# Antibody substitutions against a universal stress protein

Target, a universal stress protein from Alicyclobacillaceae: MKRILYATDGSKSAQNAGQMAADIMNGFPEAQLIVLYVSTELAYPYNVGIEDYMEAERARAAEIETNVREELLSKFSPRTEFRYEVGRPALVICEVADEEDVDLVIVGSHGRNAIDRMFLGSVSNAVLQRSKQPVLVVKGV

Starting antibody Fv: VH: EVKLQESGGGLVQPGGSLKLSCATSGFTFSKYRMYWVRQTPEKRLEWVAYIGINKRRTYYPDTVKGRFTISRDNAKNTLYLQMSRLKSEDTAMYYCARVEYRKKRDYWGQGTTVTVSS VL: DIVLTQSPSSLSASLGDTITITCHASQNFLFRVSWYQQKPGNIPKLLIYKLYFKQTGVPSRFSGSGSGTGFTLTISSLQPEDIATYYCQQGPPLPMTFGGGTKLEIK

Co-folded model of the target and the binder:
Amino acid sequence: MKRILYATDGSKSAQNAGQMAADIMNGFPEAQLIVLYVSTELAYPYNVGIEDYMEAERARAAEIETNVREELLSKFSPRTEFRYEVGRPALVICEVADEEDVDLVIVGSHGRNAIDRMFLGSVSNAVLQRSKQPVLVVKGV
Amino acid sequence: EVKLQESGGGLVQPGGSLKLSCATSGFTFSKYRMYWVRQTPEKRLEWVAYIGINKRRTYYPDTVKGRFTISRDNAKNTLYLQMSRLKSEDTAMYYCARVEYRKKRDYWGQGTTVTVSS
Amino acid sequence: DIVLTQSPSSLSASLGDTITITCHASQNFLFRVSWYQQKPGNIPKLLIYKLYFKQTGVPSRFSGSGSGTGFTLTISSLQPEDIATYYCQQGPPLPMTFGGGTKLEIK
Repeated sequence: MKRILYATDGSKSAQNAGQMAADIMNGFPEAQLIVLYVSTELAYPYNVGIEDYMEAERARAAEIETNVREELLSKFSPRTEFRYEVGRPALVICEVADEEDVDLVIVGSHGRNAIDRMFLGSVSNAVLQRSKQPVLVVKGV
Repeated sequence: EVKLQESGGGLVQPGGSLKLSCATSGFTFSKYRMYWVRQTPEKRLEWVAYIGINKRRTYYPDTVKGRFTISRDNAKNTLYLQMSRLKSEDTAMYYCARVEYRKKRDYWGQGTTVTVSS
Repeated sequence: DIVLTQSPSSLSASLGDTITITCHASQNFLFRVSWYQQKPGNIPKLLIYKLYFKQTGVPSRFSGSGSGTGFTLTISSLQPEDIATYYCQQGPPLPMTFGGGTKLEIK
């Protein structure tokens, strides 16, 4: 176990997956962790200037990075990289995993109360179907 | 300074084979995905091969799938394109490239010409 | 395969004009769009990536935009050095595709 990708949207469900990632990092002292946040292009509002949209999403990514570092990464700081991307989440997650040759992809199963919503169910399902690497889907309520 | 230098182009008969090489320097080659892109005499740009950091991660467009094989030798910092069963439509300038779609850098070589002529 | 249709194929404009080049994809991946400039005798150079980000050294008069199925490159205040062929490009992980090119001439 040398490289792990943990994808987060900043939700409580993603935090459960983050805790699992931290537990695995404890078990594999040589492992490197990539924490990935993907701004979904499917949420890009029609008629909003693209520069304004990207500025807001960069601010959200910075907030997610701060929260993850305070809760998870201070212990693993030398072995952790935070990545921000924009695109279609499942596509980007699997591409980063392939490009970085990760050994494991970790995602949450769903967000807060949106188990019937496309984002949570559809992203984890699409990652499972598309990934060439082992995928750990972390369930939790 | 990132440098990419293609070689191995030339004149070949239809049905023939060629192996192109791309010597790289100025970056940690093994950490980057690599591409071959060609430009036809009509100036159309066409991607023809991709190889990931993992050598087993290769992809090709249907126009060349089964005929072209991309490979890499990370110890020699060299990218290869094996071309087989060449057709007149494969006549082009062939570039190797380090392309970073999510980052603000890409690098292309100067190209090597392949001419397939009966 | 995703088809990337670029228009116009050629364009003649005056210095100082604003021009727009468009691409249409059969399936759009908005933040996988790039624009390349190829000046005569040179290799293609990246201008715009991820739809709207400018490569280092690209003048502010170049901008990229897009929505659902369409992408645009806008060049304002045309300069003589803008004489080139321009290509849109989409991908990966889909088959990386290029538009057919737009040859820009200054009249």

The target site includes an acidic stretch (Glu95 and Asp98 through Asp101), a strand bearing Arg83 and Glu85, and hydrophobic helix residues such as Ile50, Met54 and Leu91. The heavy chain faces mainly the acids, while the light chain covers the hydrophobic residues.

All structures and binding effects here are computed predictions, not measurements. Antibody residues are labelled heavy or light, and the rest belong to the target. Numbering is sequential along each chain.

## 1. Heavy Y101V, heavy R102S, light P93I

This combination is predicted to weaken binding relative to the start. Serine cannot form the salt bridges from heavy Arg102 to Glu85, Glu95 and Glu99, and isoleucine replaces light Pro93, which rests against Leu91 and Glu95. The variant has no reliable pose, and the three effects cannot be separated.

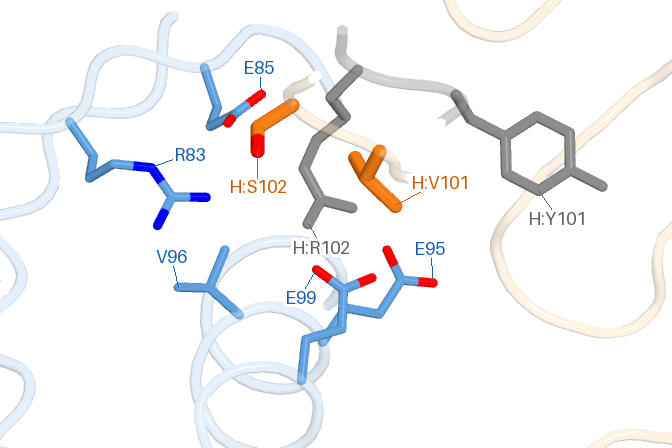
Heavy R102S and Y101V on the earlier pose near Glu85, Glu95 and Glu99, with old side chains gray, new ones orange and target residues blue. In every panel, a dashed line is a polar contact in that particular model; some don't hold up in repeat predictions, and the text doesn't count them.

## 2. Heavy R102H, light F29M, light L30Y

The variant is a poorer predicted binder. A mostly neutral histidine replaces the salt-bridging heavy Arg102. Light Phe29, against Arg88 and Leu91, and light Leu30, against Tyr44, also change. Lost charge or altered packing could be responsible, but the new contacts are uncertain.

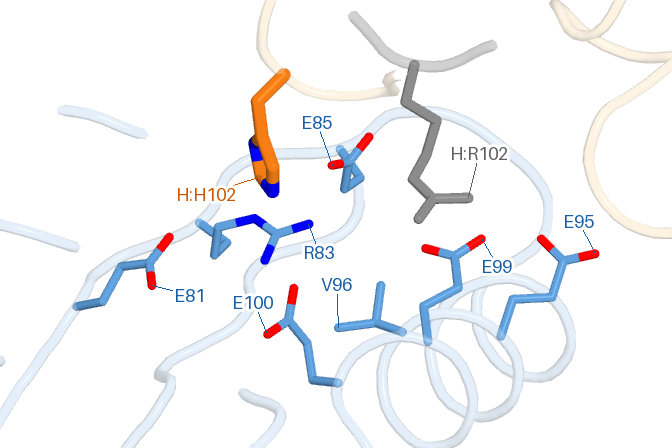
Heavy R102H on the earlier pose, near Arg83, Glu85, Glu95 and Glu99.

## 3. Heavy R56K

This substitution is predicted to be harmless, but brings no clear gain. It keeps the positive charge, and neither side chain holds a steady target contact. The starting sequence remains the working design.

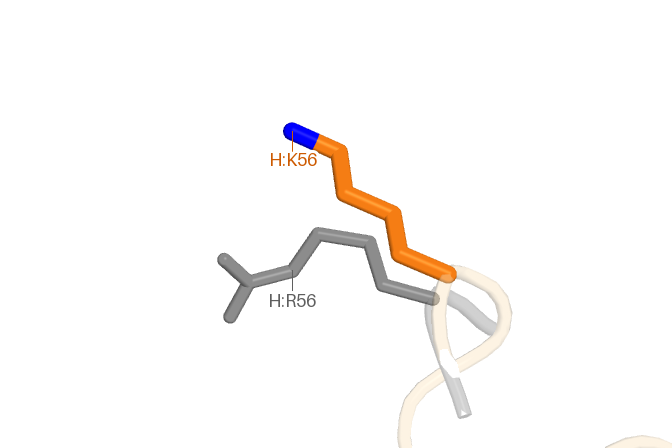
Heavy R56K, with no target residue close enough to draw.

## 4. Heavy R102S

On its own, heavy R102S is predicted to be harmful. The arginine's reach from CDR-H3 to the target's glutamates is gone, and no dependable pose emerges. In its present arrangement, the antibody seems to rely on those salt bridges.

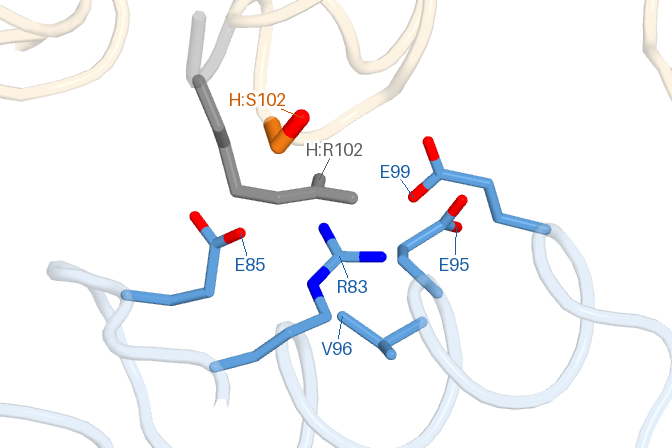
Heavy R102S beside Glu85, Glu95 and Glu99.

## 5. Heavy Y50R, light F53H, light P92T

This variant is predicted to bind more weakly. Beforehand, heavy Tyr50 grazes Glu99, light Phe53 lies against Met54, and light Pro92 has no stable partner. A more polar ring may suit Met54 less well, though without a trustworthy pose the cause stays open.

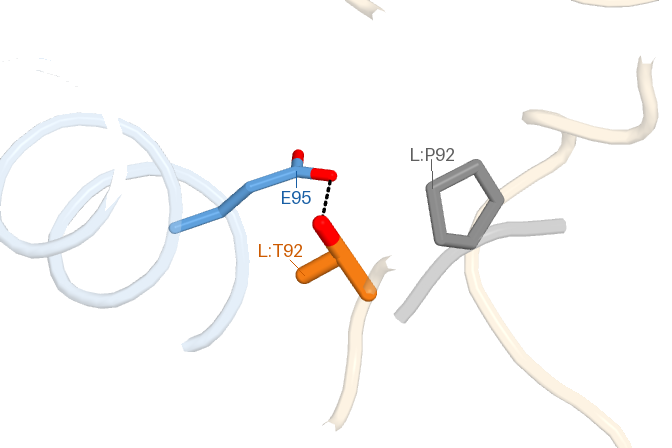
Light P92T near Glu95.

## 6. Light Y52F

Removing this hydroxyl is predicted to weaken binding. Light Tyr52 in CDR-L2 sits against Ile50, Glu51 and Met54, whereas the phenylalanine variant cannot be placed reliably. The tyrosine shows no hydrogen bond to the target, so the contacts do not explain the loss.

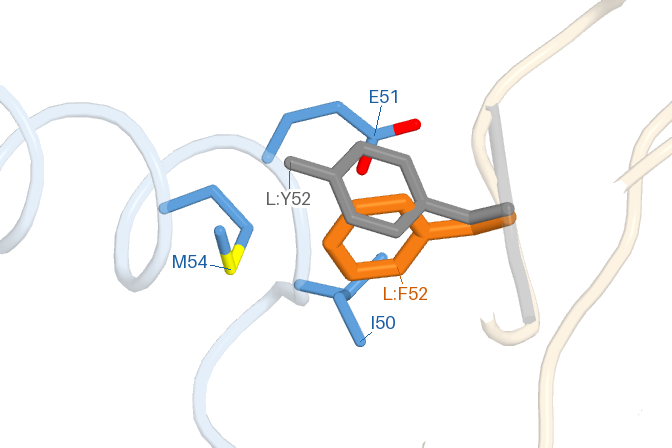
Light Y52F on the earlier pose, beside Ile50, Glu51 and Met54.

## 7. Heavy G52S, I53K and R56K

Together these CDR-H2 substitutions are predicted to strengthen binding, and the variant becomes the working design. Heavy Ile53 only brushes Glu99 and Glu100, but lysine forms a salt bridge with Asp101 and a hydrogen bond to the Asp98 backbone. Heavy Arg102 also gains contact with Val96. Heavy Ser52 and Lys56 have no steady partners, so the new charge at heavy 53 is a plausible, though not isolated, cause.

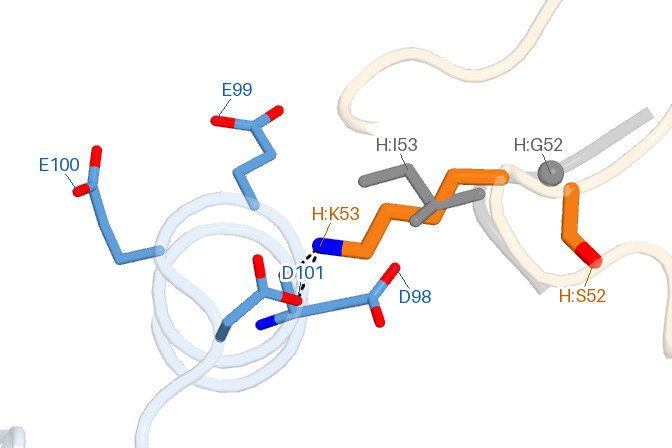
Heavy I53K and G52S in the new pose, near Asp98, Glu99, Glu100 and Asp101.

## 8. Light R32D, L51G and P92Y

The result is a far poorer predicted binder. Light Arg32 leans on Leu91 and pairs with Glu95, which an aspartate would probably repel. Glycine also removes the faint touch of light Leu51 on Ile50, and tyrosine adds bulk to CDR-L3. No reliable pose is available to distinguish these effects.

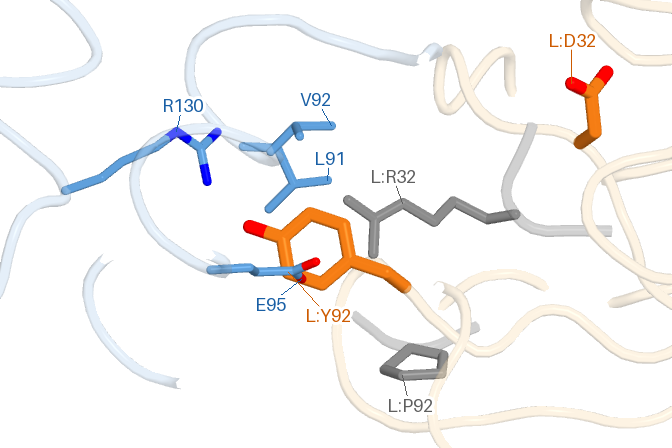
Light P92Y and R32D on the earlier pose, near Leu91, Val92, Glu95 and Arg130.

## 9. Heavy N54Q, R57V and R102S

This variant is predicted to bind more tightly, and all three substitutions carry forward. The pose shifts. Heavy Asn54 has no steady contact by this stage, whereas glutamine lies against Asp101 and hydrogen-bonds to it through the backbone. Heavy Val57 meets Asp98, replacing an arginine close to the like-charged Lys132.

Heavy Ser52 gains a hydrogen bond to Asp101 as heavy Lys53 loses its salt bridge there. Heavy Ser102 gives up the bridges to Glu95 and Glu99 and only skims Glu85. Given variant 4, the rearranged CDR-H2 may be what makes that arginine dispensable.

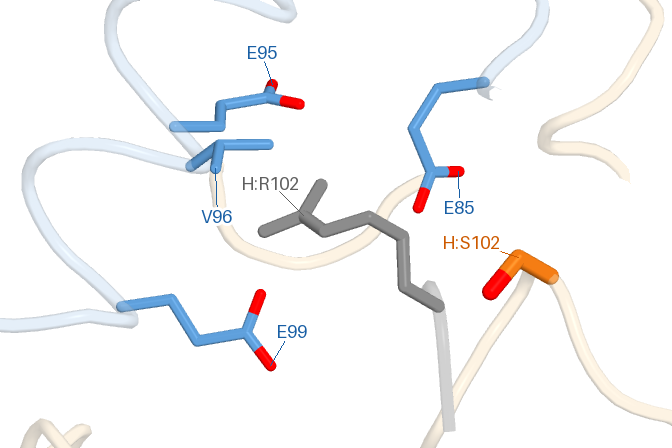
Heavy R102S with Glu85, Glu95, Val96 and Glu99.

## 10. Heavy S52G

Reverting to glycine is predicted to weaken binding greatly. Heavy Ser52 rests on Glu99 and hydrogen-bonds to Asp101, and without it the pose is uncertain. The serine appears to have become an anchor, and glycine may also loosen the loop.

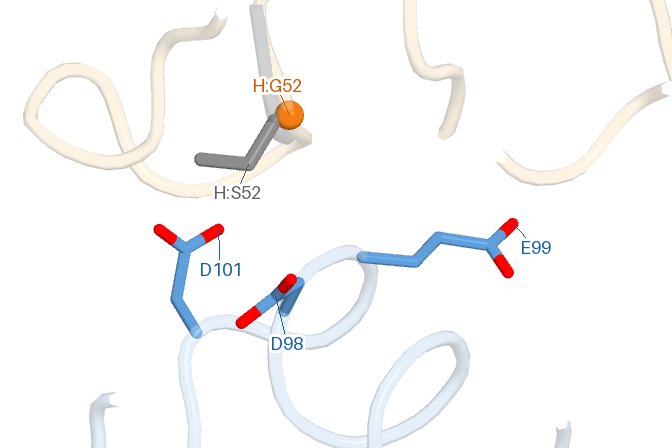
Heavy S52G on the earlier pose, beside Asp98, Glu99 and Asp101.

## 11. Heavy K53N

Asparagine here is predicted to be very harmful. Although close to Arg83, heavy Lys53 forms salt bridges with Glu99 and Glu100, while its backbone bonds to Glu99 and Asp101. The variant has no convincing pose, suggesting that this position needs lysine's charge, its reach, or both.

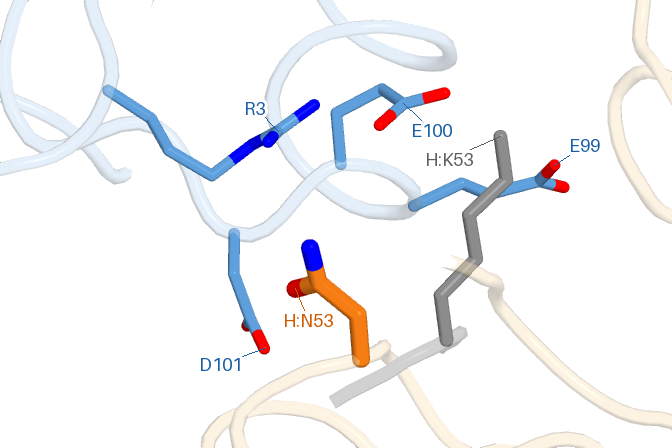
Heavy K53N near Glu99, Glu100 and Asp101.

## 12. Heavy S52G, K55H and Y59R

The variant is predicted to bind far more weakly. None of the new residues holds a target contact. The bond from heavy Ser52 to Asp101 disappears, as do the hydrogen bond from heavy Tyr59 to Asp98 and its packing against Asp98 and Lys132. In the shifted pose, heavy Arg33 gains salt bridges to Glu95 and Asp98, apparently without compensating. Heavy S52G alone causes a large predicted loss, so the other two cannot be judged.

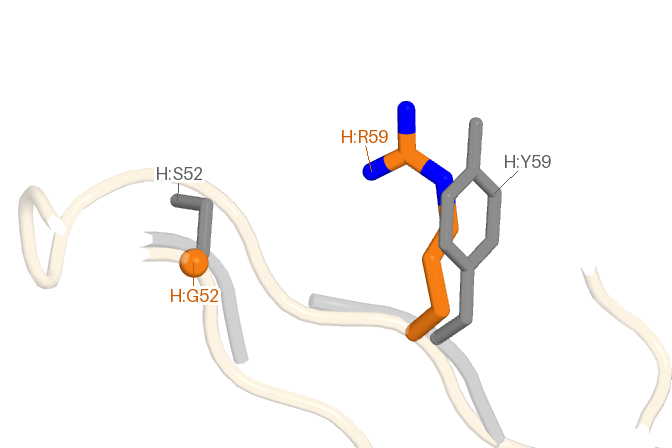
Heavy Y59R and S52G in the new pose, with no target residue near enough to show.

## 13. Heavy R33A

Trimming this CDR-H1 arginine is predicted to be helpful, and alanine enters the working design. It scarcely reaches Glu99, which loses its salt bridges to both heavy Arg33 and heavy Lys53. However, heavy Tyr101 gains packing against Glu85 and Val92, and heavy Tyr59 gains a hydrogen bond to Lys132. Removing a bulky side chain may let the tyrosines settle more closely.

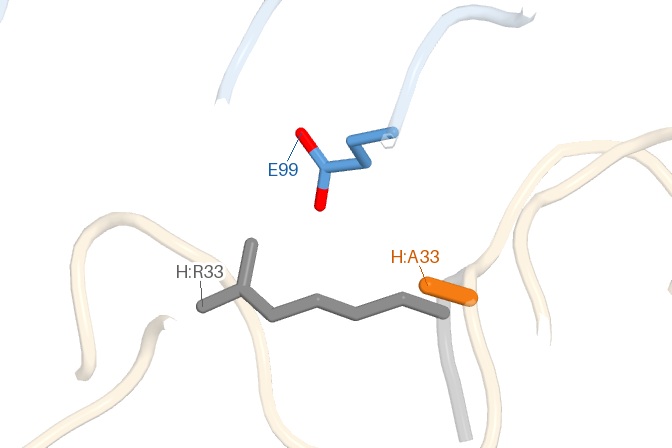
Heavy R33A beside Glu99.

## 14. Heavy K53G, heavy Y101V, light P93V

These substitutions are predicted to weaken binding sharply. Heavy Gly53 keeps only the backbone bond to Asp101, losing the Glu100 salt bridge. Heavy Val101 still meets Val96 and Glu99, but lacks the tyrosine's contacts with Glu85, Val92 and Glu95. Light Val93 only grazes Glu95, where proline sits snugly. Losing the lysine probably contributes, as variant 11 suggests.

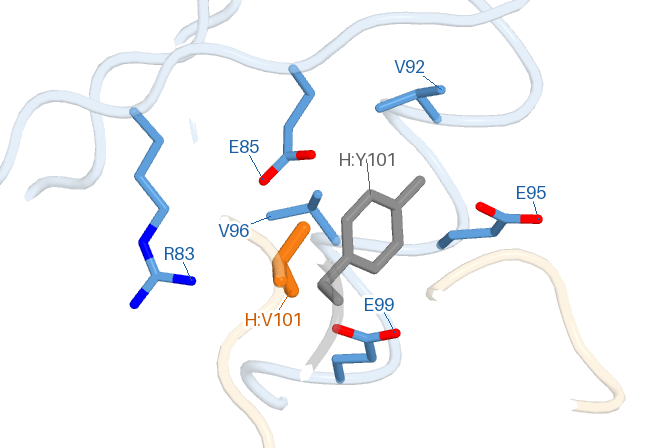
Heavy Y101V among Glu85, Val92, Glu95, Val96 and Glu99.

## 15. Heavy V57F, heavy Y101W, light F53V

Predicted binding is essentially unchanged, so the working design stays. Heavy Phe57 extends beyond Asp98 to Asp101, Lys132 and Gln133. Heavy Trp101 keeps most of the tyrosine's packing and hydrogen-bonds to Glu99 instead of Glu95. Light Val53 loses a marginal touch on Met54. The substitutions may each be neutral, or their effects may cancel.

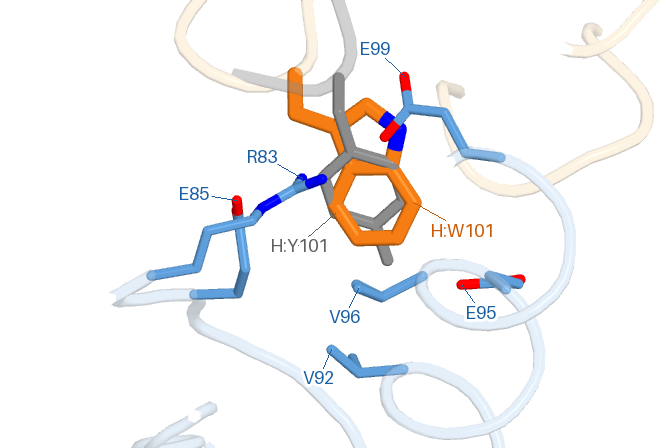
Heavy Y101W among Glu85, Val92, Glu95, Val96 and Glu99.

## The final design and what the target favors

Variant 13 is the best overall: VH: EVKLQESGGGLVQPGGSLKLSCATSGFTFSKYAMYWVRQTPEKRLEWVAYISKQKKVTYYPDTVKGRFTISRDNAKNTLYLQMSRLKSEDTAMYYCARVEYSKKRDYWGQGTTVTVSS VL: DIVLTQSPSSLSASLGDTITITCHASQNFLFRVSWYQQKPGNIPKLLIYKLYFKQTGVPSRFSGSGSGTGFTLTISSLQPEDIATYYCQQGPPLPMTFGGGTKLEIK

It carries heavy R33A, G52S, I53K, N54Q, R56K, R57V and R102S, with the light chain unchanged. It is a far better predicted binder than the start, and its interface is modelled with moderate confidence.

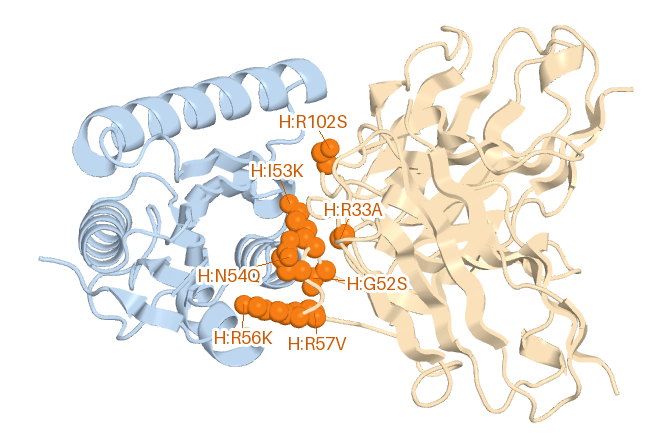
The final complex, with the target pale blue, the antibody pale orange and side chains that differ from the start as orange spheres.

The predictions favor a CDR-H2 fitted closely to the acidic stretch from Asp98 to Asp101. The clearest needs are a small hydrogen-bonding serine at heavy 52 and a long, positive lysine at heavy 53. Heavy Gln54, Lys56, Val57 and Tyr59 extend this surface, with heavy Lys56 reaching Asp103, though their individual value is unproven. An aromatic ring at heavy 101 appears to suit the patch around Val92 and Val96.

On the light chain, the favored design keeps Phe29, Phe31 and Tyr52 against the target's hydrophobic residues, and light Arg32 paired with Glu95. The predictions argue against glycine at heavy 52, short neutral residues at heavy 53, phenylalanine at light 52 and, less certainly, an acid at light 32. Positive charge is not always rewarded on this acidic site: once CDR-H2 is engaged, the predictions prefer alanine to arginine at heavy 33 and tolerate serine at heavy 102.